Engineer: The target is a GIY-YIG nuclease family protein: MKGIYVLIILVDKNIDVNVGALGKISFKKGLYAYVGSAQNNLEKRVKRHFKKHKRSFWHIDYLLLKTHVKIVKVFYKDAGKAEECRVAEELNRKGAPITGFGSSDCKCKSHLIRIKDYWFLKESMEEMNS

The starting minibinder is: QRYGLTVADLYRAVEVIPNLDAIFSLVLDYFPTERANREIMAERRRLRASRLSDAEKRRRIAALIARLEAERQQQ

Modelled complex:
């Protein structure tokens, strides 16, 4: 299926990560949300995010390959790019965005946001089971 | 591969996440029953009203997790 997804990510230690062209970014320990999309096979895209042995292609790959970083929940929705940007914008308003992270096509500051909760996602998106 | 939130993730979150409301969001997600939700929200209210230290609040949340997990496993 195609769709959008949100990864809920636990960072359990303050870490510095070299994120490709963005350079070195400091991540405070805490809870983060990453918004992405897949045109084909959303499940395969999400499964790739759990792999620990892969080439870093997206900004998020550099973060997810770190040992103190774990995906703890996945939300998804059968929706397109416009919805991806809207979800990212709402997260940007509610949390502390990592500026410039992720997409270049959305008006929001970032597709990776340090968050306080994710209640509105539970109301608007489906949860992916493991 | 496993995607889901585990009880080990909850204990790690209690230890490391600065915002206690974020911790409670994870706990509510892990224990989705209405009874568990009421107990979790009640504890959240008690801790917000208390003068307990941050460390004491975290110990109380960890104890809540342990109790709820034990009850869940007995069902």
């Amino acid at each position: 299926m195609k769709g959008i997804y949100v990864l809920i990510i636990l960072v359990d230690k303050n870490i510095d990560v070299n994120v490709g062209a963005l350079g070195k970014i400091s991540f405070k320990k805490g809870l983060y949300a990453y918004v992405g999309s897949a045109q084909n096979n959303l499940e395969k895209r999400v499964k790739r995010h759990f792999k620990k042995h892969k080439r870093s292609f997206w900004h998020i790959d550099y973060l997810l390959l770190k040992t103190h970083v774990k995906i703890v929940k996945v939300f998804y929705k059968d929706a397109g790019k416009a919805e991806e940007c809207r979800v990212a914008e709402e997260l940007n308003r509610k949390g502390a965005p990592i500026t410039g992270f992720g997409s270049s096509d959305c008006k929001c500051k970032s597709h990776l946001i340090r968050i306080k909760d994710y209640w509105f996602l539970k109301e608007s998106m489906e949860e992916m089971n493991s | 591969q496993r995607y889901g939130l585990t009880v080990a993730d909850l204990y790690r979150a209690v230890e490391v996440i600065p915002n206690l409301d974020a911790i409670f969001s994870l706990v509510l997600d892990y224990f989705p029953t209405e009874r568990a939700n009421r107990e979790i929200m009640a504890e959240r209210r008690r801790l917000r009203a208390s003068r307990l230290s941050d460390a004491e609040k975290r110990r109380r949340i960890a104890a809540l997790i342990a109790r709820l997990e034990a009850e869940r496993q007995q069902q």

Analyst: All structures and binding effects here are computed rather than measured, so they may be mistaken.

Engineer: In which direction does the binder replacement R12→K push binding?

Analyst: It is predicted to stay about level. R12, in the binder's first helix, rests against target D12 and forms a salt bridge with it. Lysine keeps the positive charge and both interactions. The starting design remains the current lead.

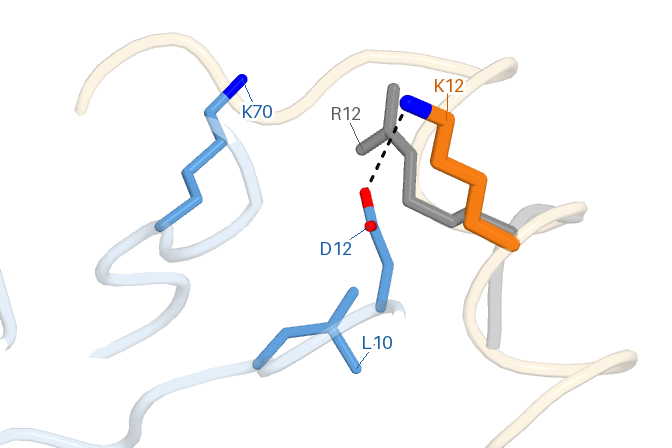
R12→K near target L10, D12 and K70, with the old side chain gray, the new one orange and target residues blue. Throughout, dashed lines are the polar contacts of just the one model drawn; the description keeps to bonds found in a majority of the models.

Engineer: Is the V16→D + D21→Q mutant a better binder than the current lead?

Analyst: No, it is predicted to be poorer. Binder V16, in helix 1, lies against target D12 and K29, while binder D21, in helix 2, only grazes target K116. The mutant cannot be placed reliably. Aspartate at 16 may repel target D12, though either replacement could be responsible.

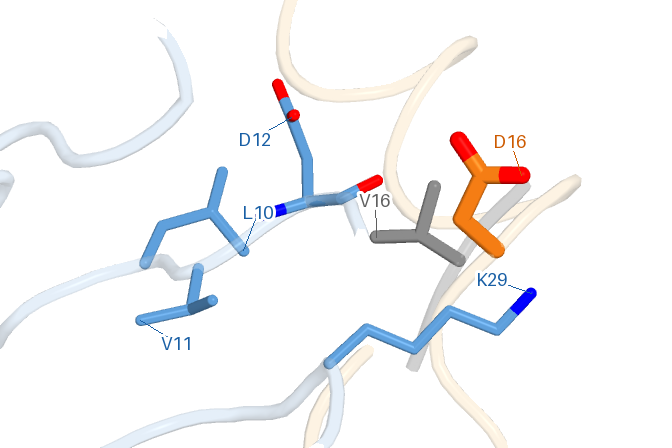
V16→D beside target L10, V11, D12 and K29.

Engineer: Is R2→N + R12→D likely to make the binder stickier?

Analyst: No, it is expected to be far less sticky, with no dependable bound arrangement. Binder R2, in the opening loop, only brushes target S130. The likelier culprit is the charge reversal at binder position 12, which would trade a salt bridge for two facing acids.

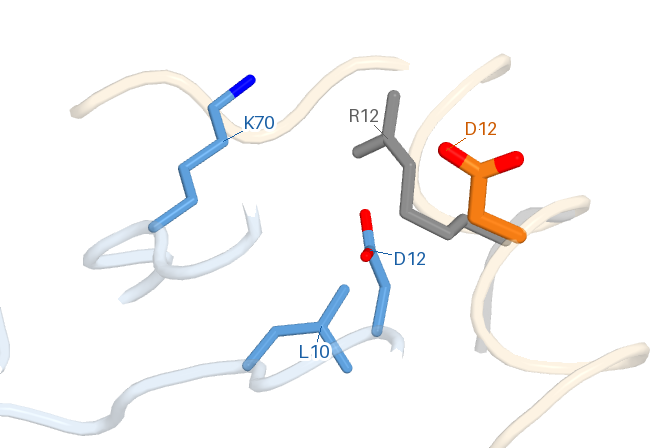
R12→D with target L10, D12 and K70.

Engineer: Evaluate L28→A + D29→E against the current lead.

Analyst: It is predicted to underperform badly, and its placement is uncertain. In helix 2, binder L28 has no stable target contact, but D29 forms salt bridges with target K73 and K122 and a hydrogen bond with target Y118. Glutamate keeps the charge, yet its extra length may disrupt that network. Losing the leucine could also matter.

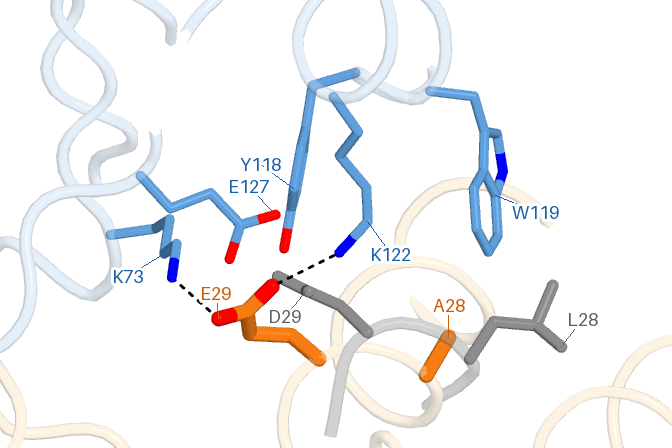
L28→A + D29→E near target K73, Y118, W119, K122 and E127.

Engineer: Which way does R12→Y + P18→W move binding?

Analyst: Sharply downward in the prediction, leaving no convincing complex. Tyrosine cannot keep the salt bridge to target D12. Binder P18, in the loop between the first two helices, lightly touches target K29 and R114, and tryptophan might crowd or reshape that turn.

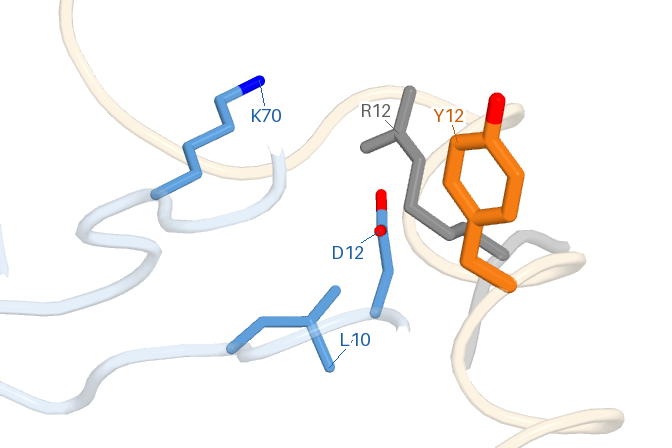
R12→Y alongside target L10, D12 and K70.

Engineer: Does D21→E + A22→G give a better binder?

Analyst: Yes, it is predicted to bind better, and it becomes the current lead. Where binder D21 only grazed target K116, E21 hydrogen-bonds to target W119 and lies against target D117 despite their like charges. Binder G22 loses alanine's packing against target K116 but keeps the backbone hydrogen bond to it. Binder F24 also gains contact with W119. Helix 2 may settle more favorably there, but neither replacement can take the credit alone.

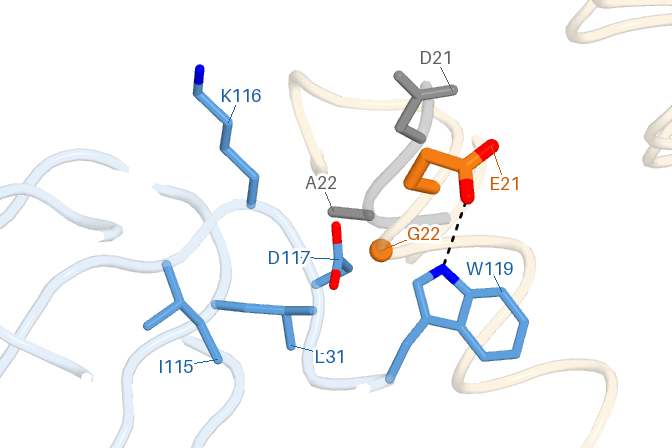
D21→E + A22→G near target K116, D117 and W119.

Engineer: Should E21→Q + L26→R make it stickier?

Analyst: No, much less sticky by prediction, with no trustworthy placement. Binder L26, in helix 2, sits against target V72 and Y118, so arginine would bring a charge into a largely nonpolar patch. That seems more disruptive than neutralizing binder E21, although the effects aren't separated.

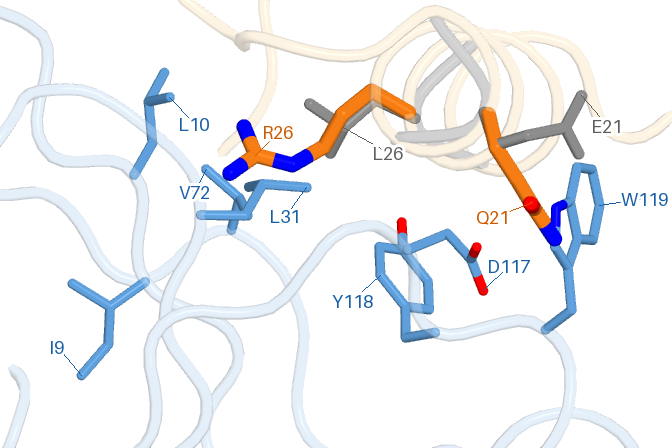
E21→Q + L26→R laid onto the earlier design's pose, near target L31, V72, D117, Y118 and W119.

Engineer: How does Y3→L + L26→Y compare with the current lead?

Analyst: It is expected to fall far short. Binder Y3, in the opening loop, contacts target F50, V74 and M128 through S130, hydrogen-bonding to the backbone of M128 and N129. Leucine reaches only target F50 and V72. Tyrosine at binder position 26 keeps target V72 but loses Y118. Some contacts appear elsewhere, while binder D9 and R12 lose their packing, suggesting a shifted fit.

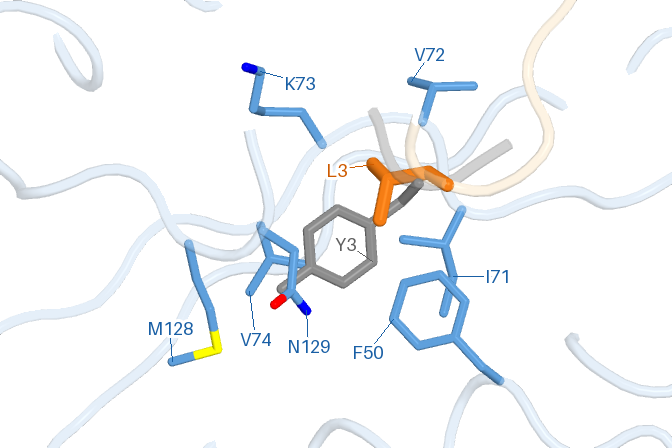
Y3→L among target F50, V72, V74, M128 and N129.

Engineer: Where does Y3→F + E21→D push binding?

Analyst: Nowhere much, as predicted here, so the current lead stays. Binder F3 keeps target F50, V74 and M128 without tyrosine's hydrogen bonds. Binder D21 touches target D117 and W119 but loses the hydrogen bond to W119. This suggests the ring at position 3 matters more than its hydroxyl.

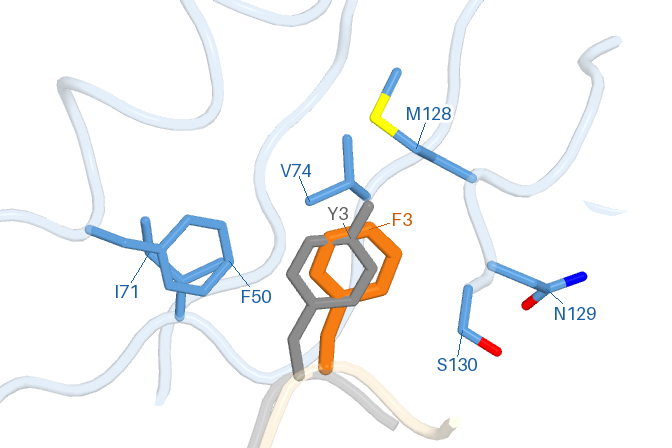
Y3→F with target F50, V74, M128, N129 and S130.

Engineer: Is the L5→D + F24→Q mutant the better binder?

Analyst: No, it is predicted to be far poorer, and no reliable complex emerges. Binder L5, in the opening loop, covers target V72, and binder F24, in helix 2, meets target W119. Both replacements make a hydrophobic contact polar, so either could explain the loss.

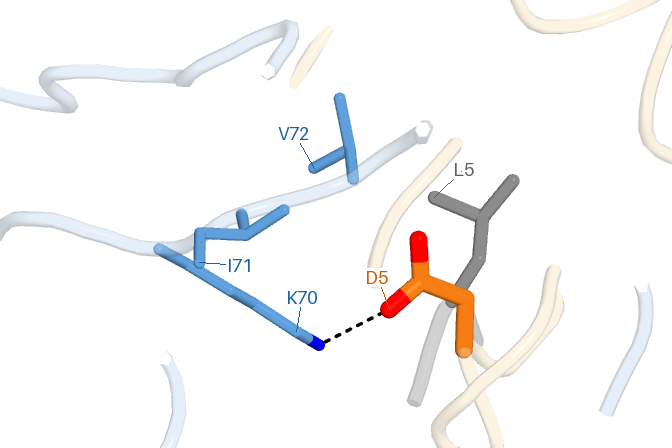
L5→D next to target K70, I71 and V72.

Engineer: Is V16→L likely to add stickiness?

Analyst: No, the predicted loss is large, and the bound position becomes uncertain. Leucine is still hydrophobic, but it is longer and branches farther from the backbone. The spot against target D12 and K29 may need valine's compact shape.

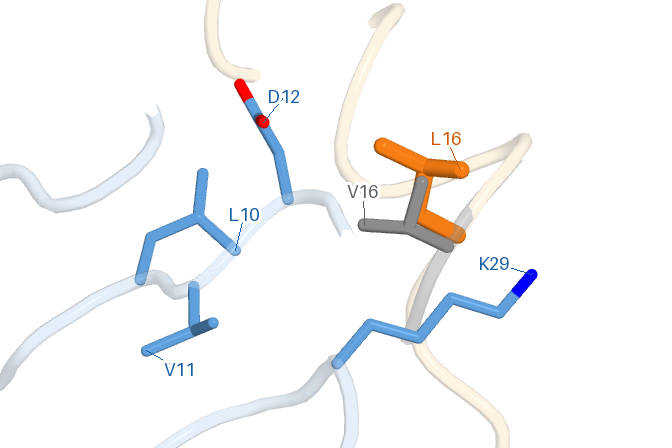
V16→L facing target L10, V11, D12 and K29.

Engineer: Assess P18→A against the current lead.

Analyst: It is predicted to underperform. Binder P18 only skims target K29, G30 and R114, and alanine makes no lasting contact. Such faint contacts explain little, so proline's rigid ring may instead be holding the loop in shape.

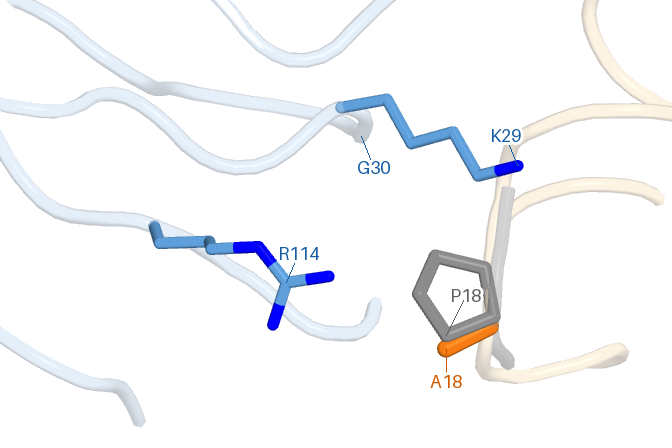
P18→A near target K29, G30 and R114.

Engineer: In which direction does E21→V take binding?

Analyst: Predicted binding hardly moves, and the current lead keeps E21. Valine still touches target D117, but the hydrogen bond to target W119 goes, as does binder F24's contact with that ring. Removing the repulsion from D117 may offset those losses.

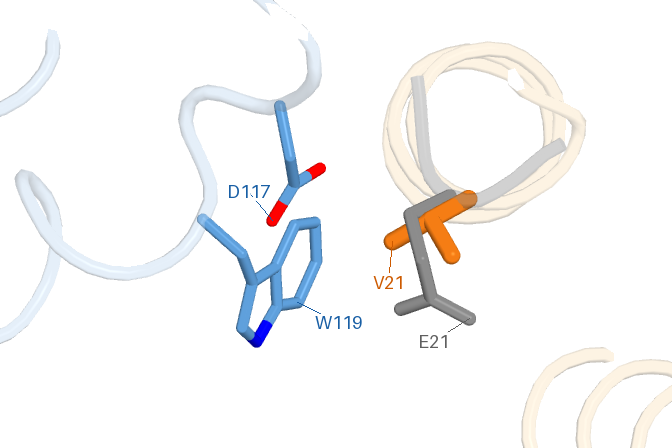
E21→V beside target D117 and W119.

Engineer: Does the Y3→H + D29→Q mutant bind better?

Analyst: No, far worse in the prediction. Binder H3 keeps target F50, V74 and S130, bonding to the S130 backbone, but loses M128 and N129. Binder Q29 hydrogen-bonds to target Y118 and the V72 backbone, yet forfeits the salt bridges to K73 and K122. The smaller ring and the missing charge may both contribute.

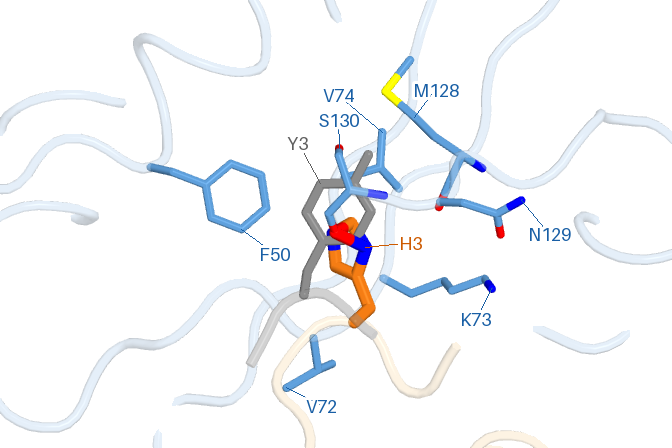
Y3→H amid target F50, V74, M128, N129 and S130.

Engineer: Would P18→V make the binder stickier?

Analyst: No, it is expected to be much less sticky. Valine retains only a faint touch on target R114, and binder R12 loses a hydrogen bond to the backbone of target D12. As with alanine, removing proline may alter the loop, here with effects reaching helix 1.

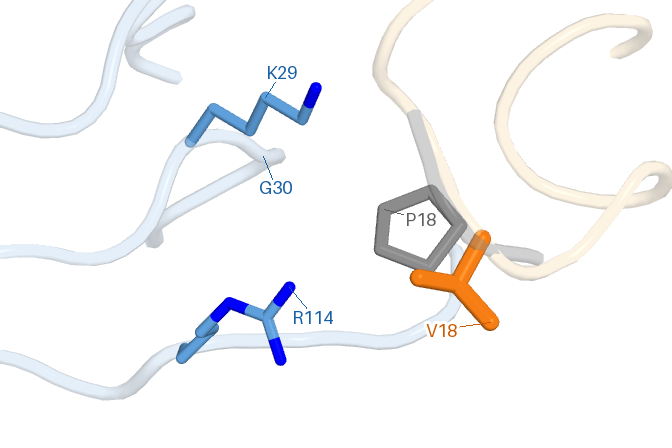
P18→V with target K29, G30 and R114.

Engineer: Weigh D9→L + E21→Y against the current lead.

Analyst: It is predicted to do far worse, with no well-defined placement. Binder D9, in helix 1, forms a salt bridge with target K70 that leucine cannot make. Binder position 21 has accepted several side chains, which points toward D9, but a bulky tyrosine could also crowd target D117 and W119.

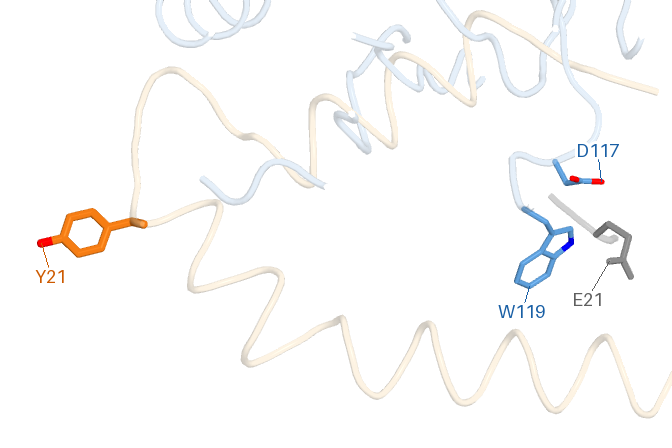
E21→Y laid onto the earlier design's pose, beside target D117 and W119.

Engineer: Which way does S25→A push binding?

Analyst: Upward, by prediction, and this mutant becomes the current lead. Like serine, alanine at this helix 2 position touches target Y118 and hydrogen-bonds to it through the binder backbone, but it also contacts target W119. Binder E21 gains a backbone hydrogen bond to W119, while binder F24 and D29 lose packing against W119 and Y118, respectively. A small, nonpolar, helix-favoring residue plausibly suits these two rings.

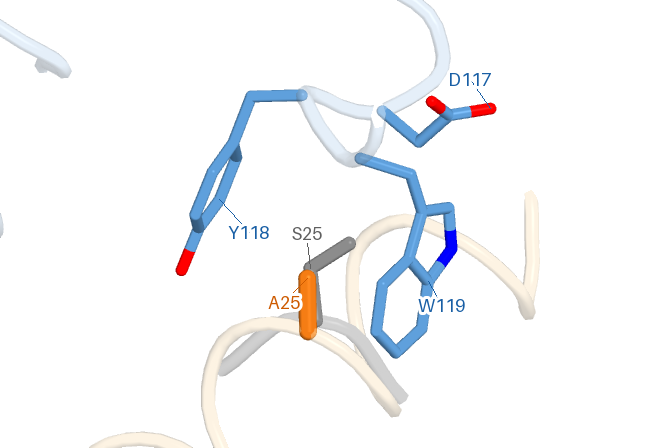
S25→A near target D117, Y118 and W119.

Engineer: Is R12→Y + A25→Y a better binder than that?

Analyst: No, it is predicted to be much poorer and lacks a credible bound arrangement. Tyrosine may not fit where binder A25 nestles against target Y118 and W119. However, R12→Y also removes the arginine beside target D12 and appeared in an earlier losing pair, so the cause is unresolved.

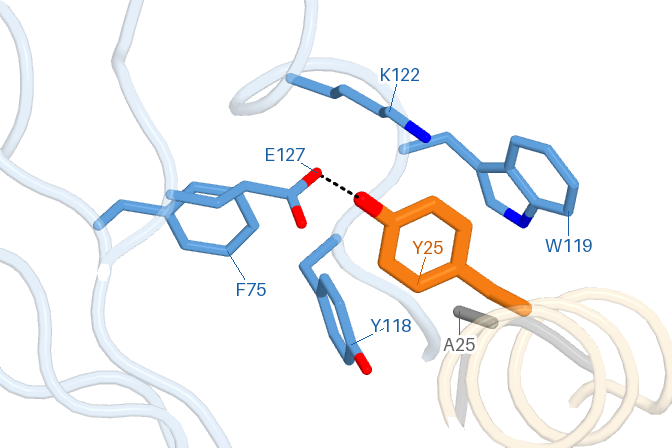
A25→Y with target F75, Y118, W119, K122 and E127.

Engineer: Is Q1→N + R2→N likely to make it stickier?

Analyst: Yes, it is predicted to be stickier and becomes the current lead. Neither original residue at the binder's N-terminus holds a steady contact. Both asparagines just brush target S130, and binder L5 gains contact with target K70. These small changes don't clearly explain the gain.

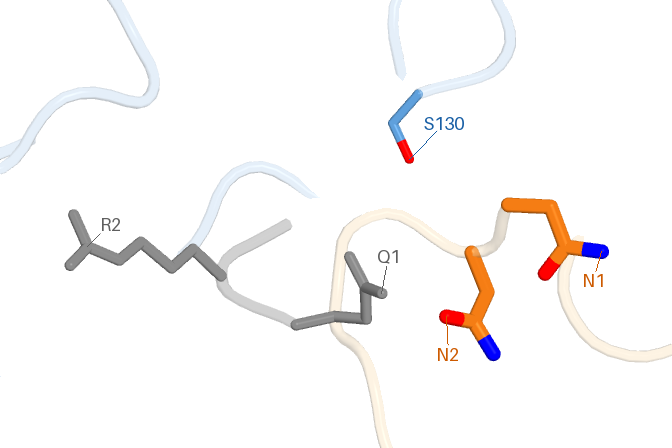
Q1→N + R2→N near target S130, with the old binder laid onto the new pose.

Engineer: Which design comes out best overall?

Analyst: The one carrying Q1→N + R2→N + D21→E + A22→G + S25→A, which has a confidently modelled interface and is predicted to bind far better than the start: NNYGLTVADLYRAVEVIPNLEGIFALVLDYFPTERANREIMAERRRLRASRLSDAEKRRRIAALIARLEAERQQQ

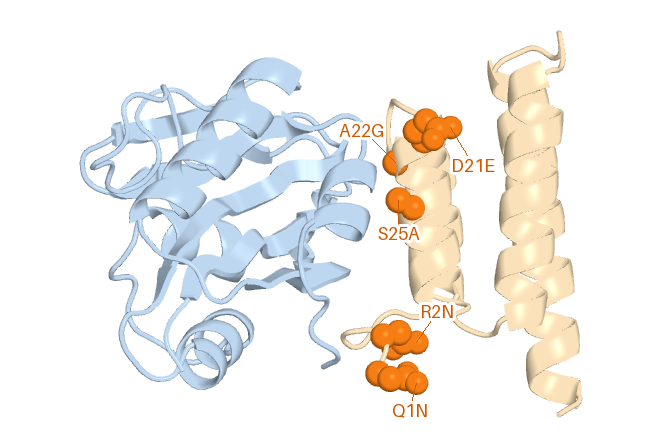
The whole final complex, with the target pale blue, the binder pale orange and side chains that differ from the start as orange spheres.

Engineer: What does this target want from a binder?

Analyst: The predictions favor hydrophobic contacts flanked by matched charges. On the binder, that means tyrosine or phenylalanine at 3 against target F50 and V74, and leucines at 5 and 26 against target V72. Around them sit aspartate at 9 for target K70, arginine or lysine at 12 for target D12, and aspartate at 29 for target K73 and K122. Much of this rests on paired replacements, so individual roles are inferred.

Single replacements support compact valine at binder position 16, proline at 18, and alanine at 25 against target Y118 and W119. Position 21 is more tolerant, with glutamate favored together with glycine at 22. The asparagines at 1 and 2 are likewise favored as a pair.

The predictions argue against putting charges into the hydrophobic contacts, placing acids opposite target D12, breaking the salt bridges to the target's lysines, or replacing the loop proline. They also disfavor larger side chains at binder position 16 and possibly at 25, 26 and 29.